Scientist: A methionine sits amid a patch of helices on the quinol monooxygenase YgiN from Bacteroidota, and an 82-residue minibinder is designed to cover it.

The target sequence is MQSTNNISLTAEIKILPGFEKEVLASAEMVWIATRKEIGCEAFLFNMKKEEPHVIVFFEVFKSQADFDAHVGFDHTVTFINFLKGKVVGDGPSLTFLNQYKD

The starting binder is MKLKQPKLSEEQIEEFKEIAEELYERFKDVFSEEDIKQIKEKLEEFYESEDGNTLEFDENTSPKVQLFLILVFNTHKVKLNQ

Modelled complex:
Amino acid sequence: MQSTNNISLTAEIKILPGFEKEVLASAEMVWIATRKEIGCEAFLFNMKKEEPHVIVFFEVFKSQADFDAHVGFDHTVTFINFLKGKVVGDGPSLTFLNQYKD
Amino acid sequence: MKLKQPKLSEEQIEEFKEIAEELYERFKDVFSEEDIKQIKEKLEEFYESEDGNTLEFDENTSPKVQLFLILVFNTHKVKLNQ
């Protein structure tokens, strides 16, 4: 049973041509690190089925404070800086969600 | 950026090396020769540090190397706290 205070979101990362290998590796590194955070309930690493250069992270954190902590961790900050010049918009596009049913 | 912790025991340093080696093998195909050189230099500085085991890097350190070193350090730190 998930908490009603969860922070649920998707992060979409559209990789620019020529940067696929290094962005995917860096995304995997941040994925490993984020799953070790005490406040992370889910961090699913997906590629769009019809657009394999587009990463979609499905993310759930236990609380707003846990999400704020995630944003400030060294692995998150370093990953976001790494994306500059390598992805559309120089970073992930975030969509915050309300859980309707779990 | 500076990642710092109290000086590690010899056993804790060996654990750190094992984590670094495992993660390096997982990601080595994305590292350039310069990245590999930076990783080696930073890890040697970390293992040989007199003032506590510190990883220190800046804008001259490849972003991939920065993220990798953060991953190694954090993976070991979680293990130390178990």

How do they meet?

Colleague: The binder's helices 1 and 3 close around that methionine, target Met29. Every structure and every effect on binding here is computed, not measured. Each round is compared with the incumbent, the best design so far.

Scientist: Binder Ile70, in helix 3, rests against target Asp74, His75 and Thr78. Is I70F predicted to do anything to binding?

Colleague: Yes, it weakens it greatly. The variant has no reliable docked structure, perhaps because the ring is too bulky for this spot.

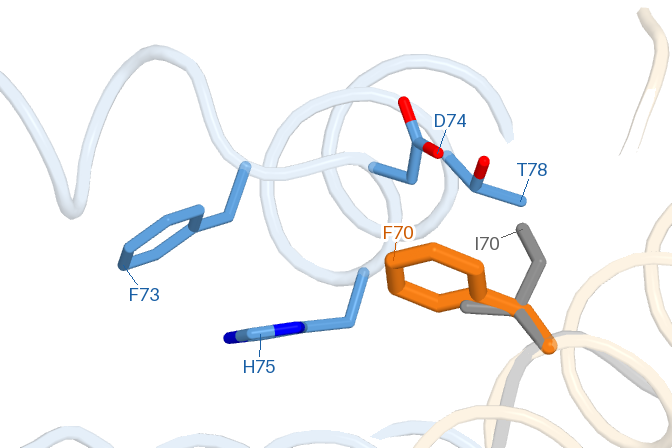
I70F overlaid on the incumbent's pose near target Asp74, His75 and Thr78, with the old side chain gray, the new orange and target residues blue. The close-ups each come from a single predicted structure, whose polar contacts are dashed; the text follows the consensus of the predictions, so the two can differ.

Scientist: Binder Leu55, in strand 2, has no lasting contact with the target. Would the predictions tag L55I better, worse or a tie?

Colleague: Better, and it becomes the incumbent. Isoleucine makes no steady contact either, so the interface doesn't explain it. Beta-branched residues suit strands, which might help the fold.

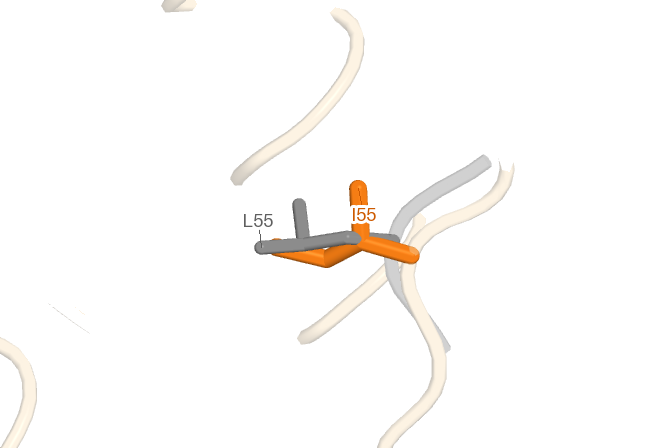
L55I, with no target residue near enough to draw.

Scientist: Binder Phe27, in helix 1, lies against target Glu28, Met29 and Ile32, while binder Val78, in helix 3, touches target Lys36. Is modelled binding worse or better with F27H/V78I?

Colleague: Much worse, with no dependable placement. Polar histidine may suit that greasy patch poorly, but the two substitutions aren't separated.

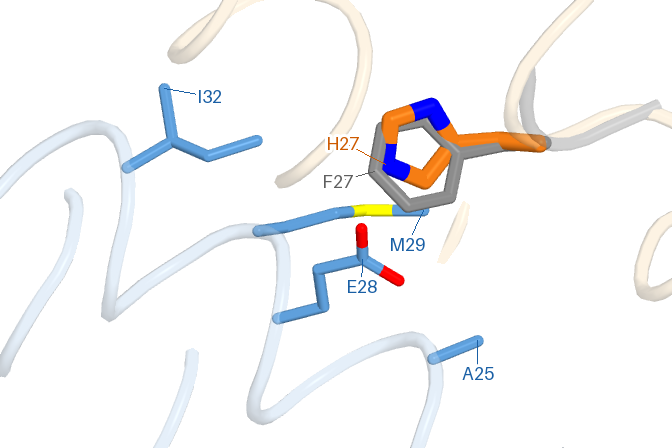
F27H overlaid on the incumbent's pose beside target Glu28, Met29 and Ile32.

Scientist: Binder Lys64, in helix 3, leans on target Phe82, and binder Ile70 on target Asp74, His75 and Thr78. Which way is K64Q/I70F predicted to shift affinity?

Colleague: Downward. Gln64 keeps Phe82 and hydrogen-bonds to target Ser26 and the Glu22 backbone. But Phe70 misses His75, and binder Leu67 loses target Met29. Disturbed packing may outweigh the new bonds.

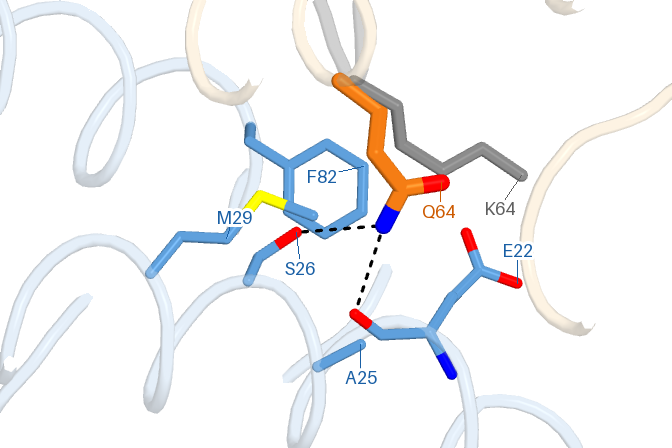
K64Q among target Glu22, Ser26, Met29 and Phe82.

Scientist: Take binder Phe27 again, against target Glu28, Met29 and Ile32. Is F27M expected to hurt or help binding?

Colleague: It hurts badly, leaving the docking uncertain. Methionine is hydrophobic too, so the patch probably wants the broad, rigid phenyl ring in particular.

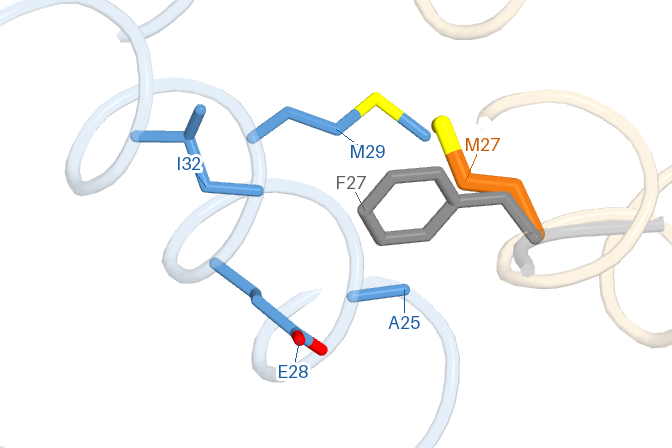
F27M overlaid on the incumbent's pose near target Glu28, Met29 and Ile32.

Scientist: Binder Arg26, in helix 1, forms a salt bridge with target Glu28. Is R26K good or bad for predicted binding?

Colleague: Neither, so arginine stays. Lysine lies against Glu28 and keeps the bridge, suggesting that either positive side chain serves.

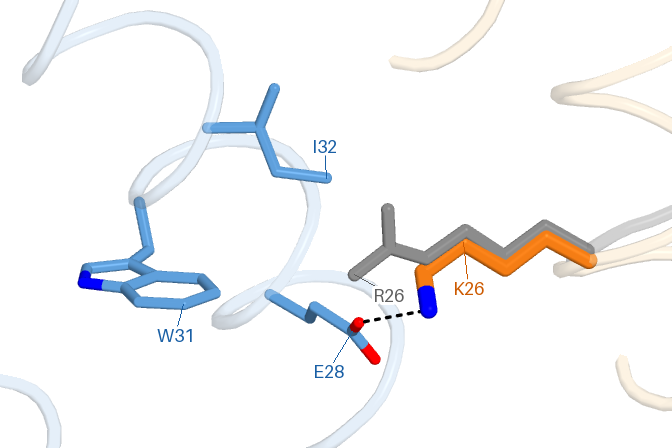
R26K near target Glu28, Trp31 and Ile32.

Scientist: In helix 1, binder Asp29 hydrogen-bonds through its backbone to target Lys21, and binder Val30 touches target Lys21 and Ala25. Binder Gln66, in helix 3, grazes target Thr78. Does D29E/V30E/Q66E change modelled binding?

Colleague: Yes, it weakens it sharply, and no trustworthy complex emerges. A charge replacing valine near target Glu22 could be costly, though any of the three might contribute.

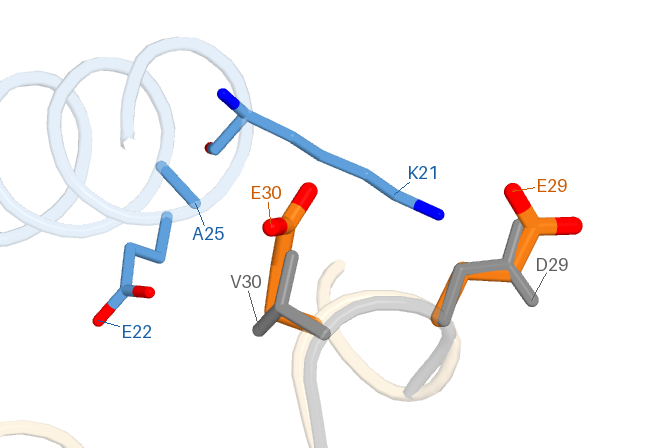
V30E and D29E overlaid on the incumbent's pose by target Lys21, Glu22 and Ala25.

Scientist: Binder Met1, in strand 1, touches target Asp74, and binder Arg26 pairs with target Glu28. Binder Leu71, in helix 3, nestles against target Met29, Ile32 and Ala33. Is M1K/R26V/L71F computed to be better, worse or a tie?

Colleague: Far worse, without a credible binding mode. Valine cannot form the salt bridge, and phenylalanine may overfill leucine's space, but the blame can't be divided.

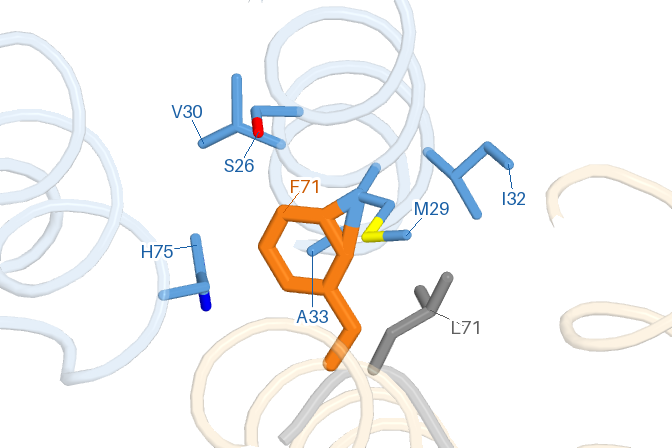
L71F beside target Met29, Ile32 and Ala33.

Scientist: Binder Phe31, in a loop, contacts target Met29. Is predicted binding worse or better with F31Y?

Colleague: Worse. Tyrosine only brushes Met29, and binder Phe68 loses that contact. The added hydroxyl seems to unsettle the nonpolar cluster around the methionine.

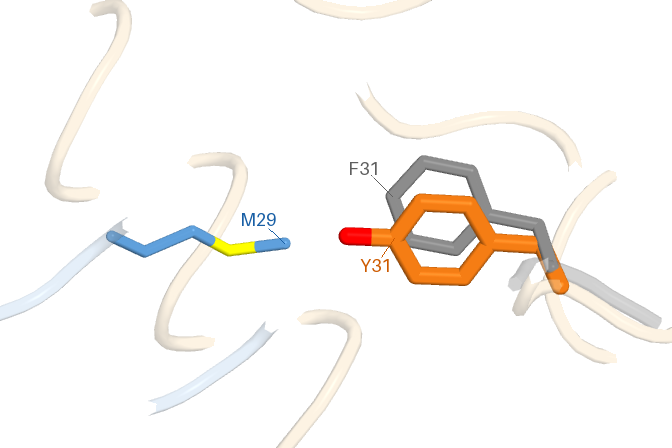
F31Y next to target Met29.

Scientist: Along helix 3, binder Ile70 meets target Asp74, His75 and Thr78, while binder Thr75 and Val78 touch target Lys36. Where is I70N/T75A/V78D expected to send affinity?

Colleague: Steeply downward, and the binder finds no convincing position. Together the substitutions remove nonpolar surface from the helix, a plausible cause.

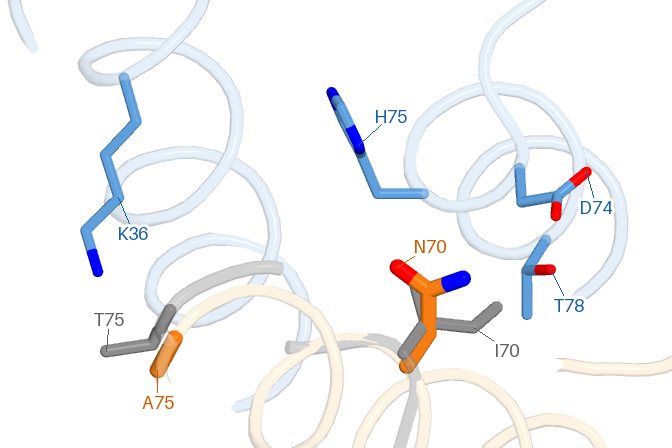
I70N and T75A overlaid on the incumbent's pose near target Lys36, Asp74, His75 and Thr78.

Scientist: Binder Lys64 touches target Phe82, and binder His76, also in helix 3, has no regular target partner. Does K64L/H76F hurt or help modelled binding?

Colleague: It helps a great deal, and both substitutions carry forward. Leu64 reaches target Ser26 and Met29 as well as Phe82, plausibly filling the space between them without burying a charge. Phe76 makes no steady target contact, but could contribute through the fold.

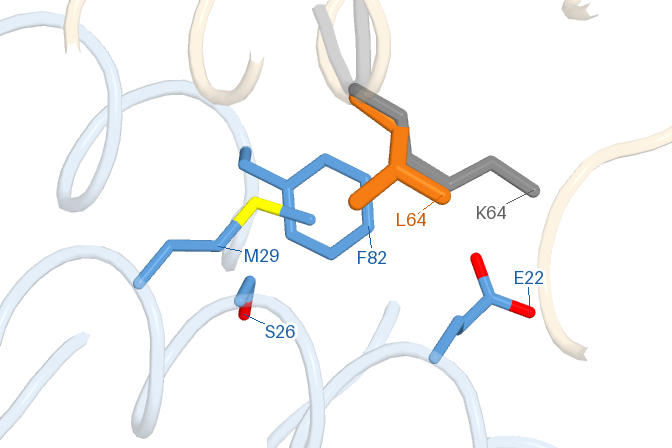
K64L among target Ser26, Met29 and Phe82.

Scientist: Binder Phe73, in helix 3, has no persistent target contact. Good or bad for predicted binding: F73H?

Colleague: Neither, and the incumbent stands. Histidine doesn't engage the target either, which may be why it is tolerated.

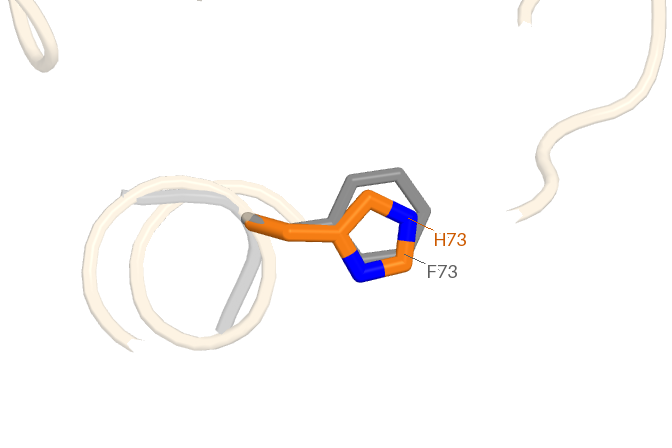
F73H, with no target residue within drawing range.

Scientist: Binder Pro63, early in helix 3, sits against target Phe82. Does P63E do anything to computed binding?

Colleague: Yes, it strengthens it, giving a new incumbent. Glu63 touches target Asn81 as well as Phe82. With no salt bridge appearing, its longer reach probably matters more than its charge.

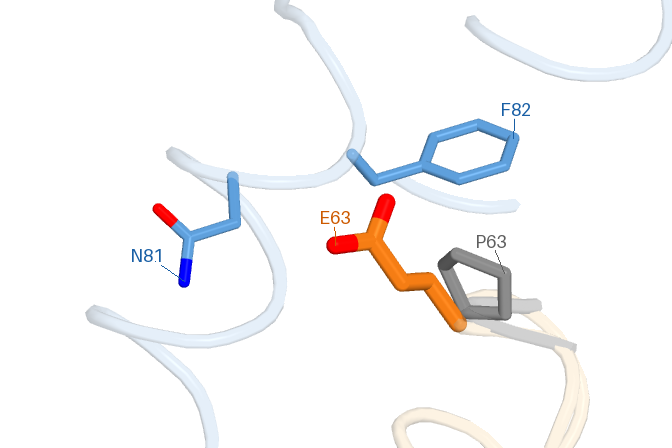
P63E beside target Asn81 and Phe82.

Scientist: Binder Val30 touches target Lys21, Glu22 and Ala25. Binder Leu64 meets target Ser26, Met29 and Phe82, and binder Val78 meets target Lys36. How do the predictions tag V30Q/L64M/V78D?

Colleague: Much worse, although Asp78 gains a salt bridge to Lys36. Gln30 loses Glu22, Met64 trades Ser26 for Glu22, and binder Leu67 shifts from target Met29 and His75 toward Phe82. A peripheral charge pair apparently cannot make up for disrupted central packing.

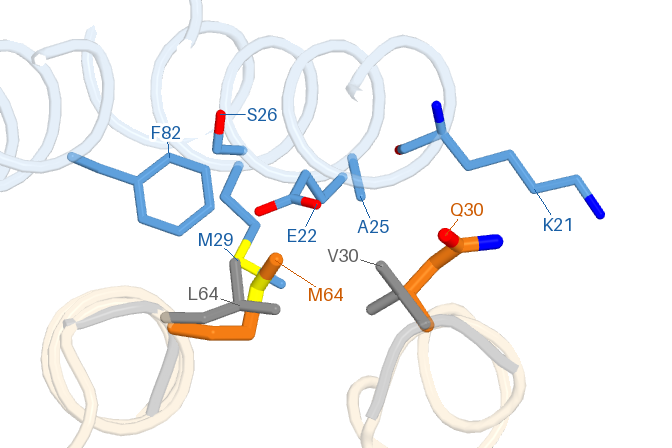
L64M and V30Q near target Lys21, Glu22, Ala25, Met29 and Phe82.

Scientist: Binder Gln66 only skims target Thr78. Is expected binding worse or better with Q66F?

Colleague: Far worse, so glutamine stays. The ring does settle against Thr78, so the contacts don't explain the drop.

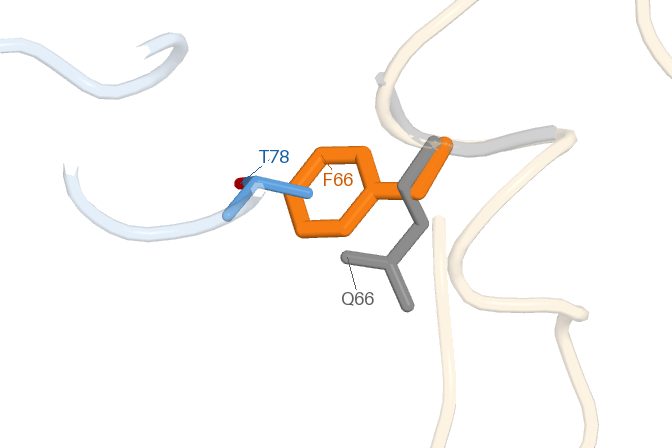
Q66F next to target Thr78.

Scientist: Binder Gln12, in helix 1, and Glu50, in a loop, have no steady target contacts, while binder Glu63 touches target Asn81 and Phe82. Which way does Q12E/E50K/E63L move predicted affinity?

Colleague: Upward, and all three join the incumbent. Leu63 keeps the same partners, Glu12 and Lys50 remain outside the interface, and binder Leu67 loses target Thr78. Leucine should suit Phe82's aromatic face, but the distant charge changes may share the credit.

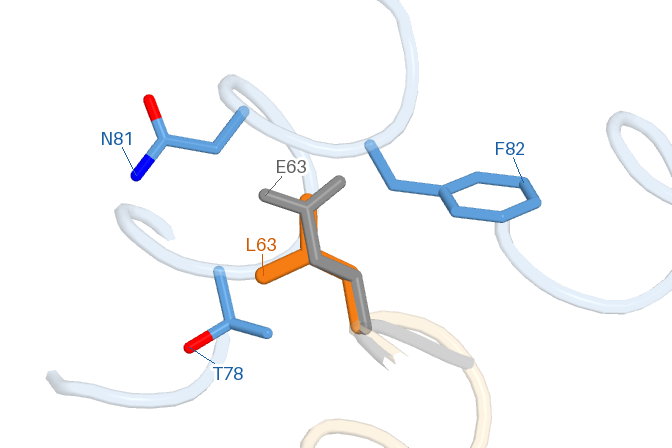
E63L near target Thr78, Asn81 and Phe82.

Scientist: Binder Asp29 has its backbone hydrogen bond to target Lys21. Is D29S predicted to hurt or help binding?

Colleague: It hurts considerably. The bond survives and binder Leu67 regains target Thr78, so the contacts offer no explanation. Losing a negative charge near Lys21 is one possibility.

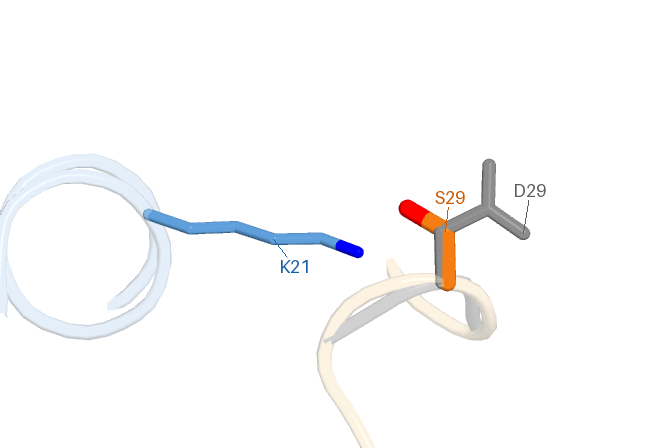
D29S beside target Lys21.

Scientist: Binder Leu63 lies against target Asn81 and Phe82. Is L63F good or bad for modelled binding?

Colleague: Bad, so leucine stays. Phenylalanine keeps those partners and adds target Thr78, but may be too bulky or rigid to sit comfortably.

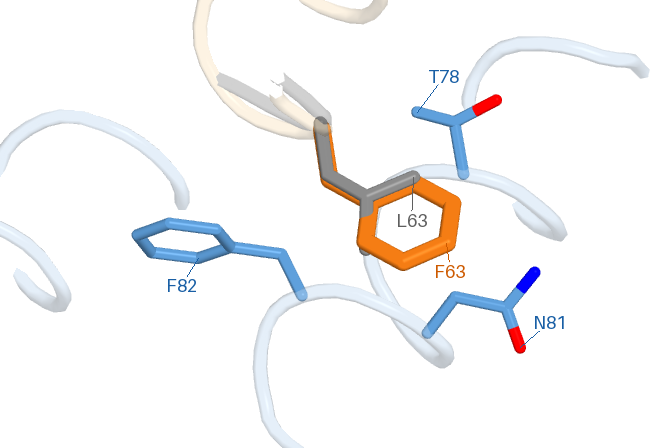
L63F among target Thr78, Asn81 and Phe82.

Scientist: Which design is best overall?

Colleague: The one carrying Q12E/E50K/L55I/P63L/K64L/H76F. It is predicted to bind far better than the start, with a confidently modelled interface.

Its sequence is MKLKQPKLSEEEIEEFKEIAEELYERFKDVFSEEDIKQIKEKLEEFYESKDGNTIEFDENTSLLVQLFLILVFNTFKVKLNQ

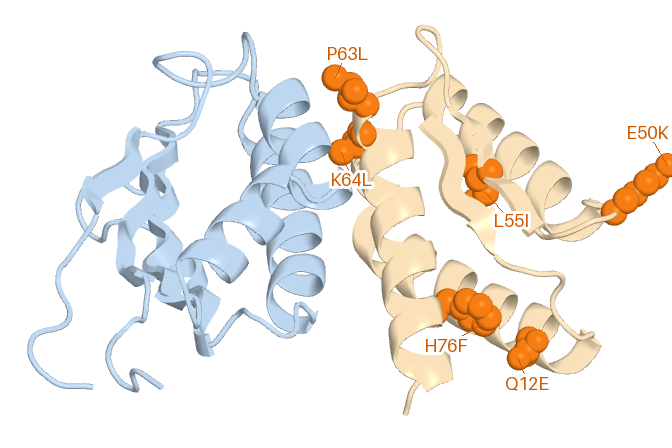
The whole final complex, with the target pale blue, the binder pale orange and side chains that differ from the start as orange spheres.

Scientist: So what does this target want from a binder?

Colleague: The predictions favor close nonpolar packing around target Met29, supplied by binder Phe27, Phe31, Leu64, Leu67, Phe68 and Leu71. They prefer phenylalanine at 27 and 31, leucine at 63 and 64 against target Phe82, and isoleucine at 70 beside target His75. Away from the interface, they favor isoleucine at binder position 55.

At the rim, they favor arginine or lysine at binder position 26 for target Glu28, and aspartate at 29 near target Lys21. Binder Val30 and Val78 are replaced only in combinations, all of which fare poorly, so keeping them is the cautious choice.

The predictions argue against phenylalanine at binder positions 63, 66 and 70, a hydroxyl on the ring at 31, and new polar bonds that come at the expense of packing around target Met29.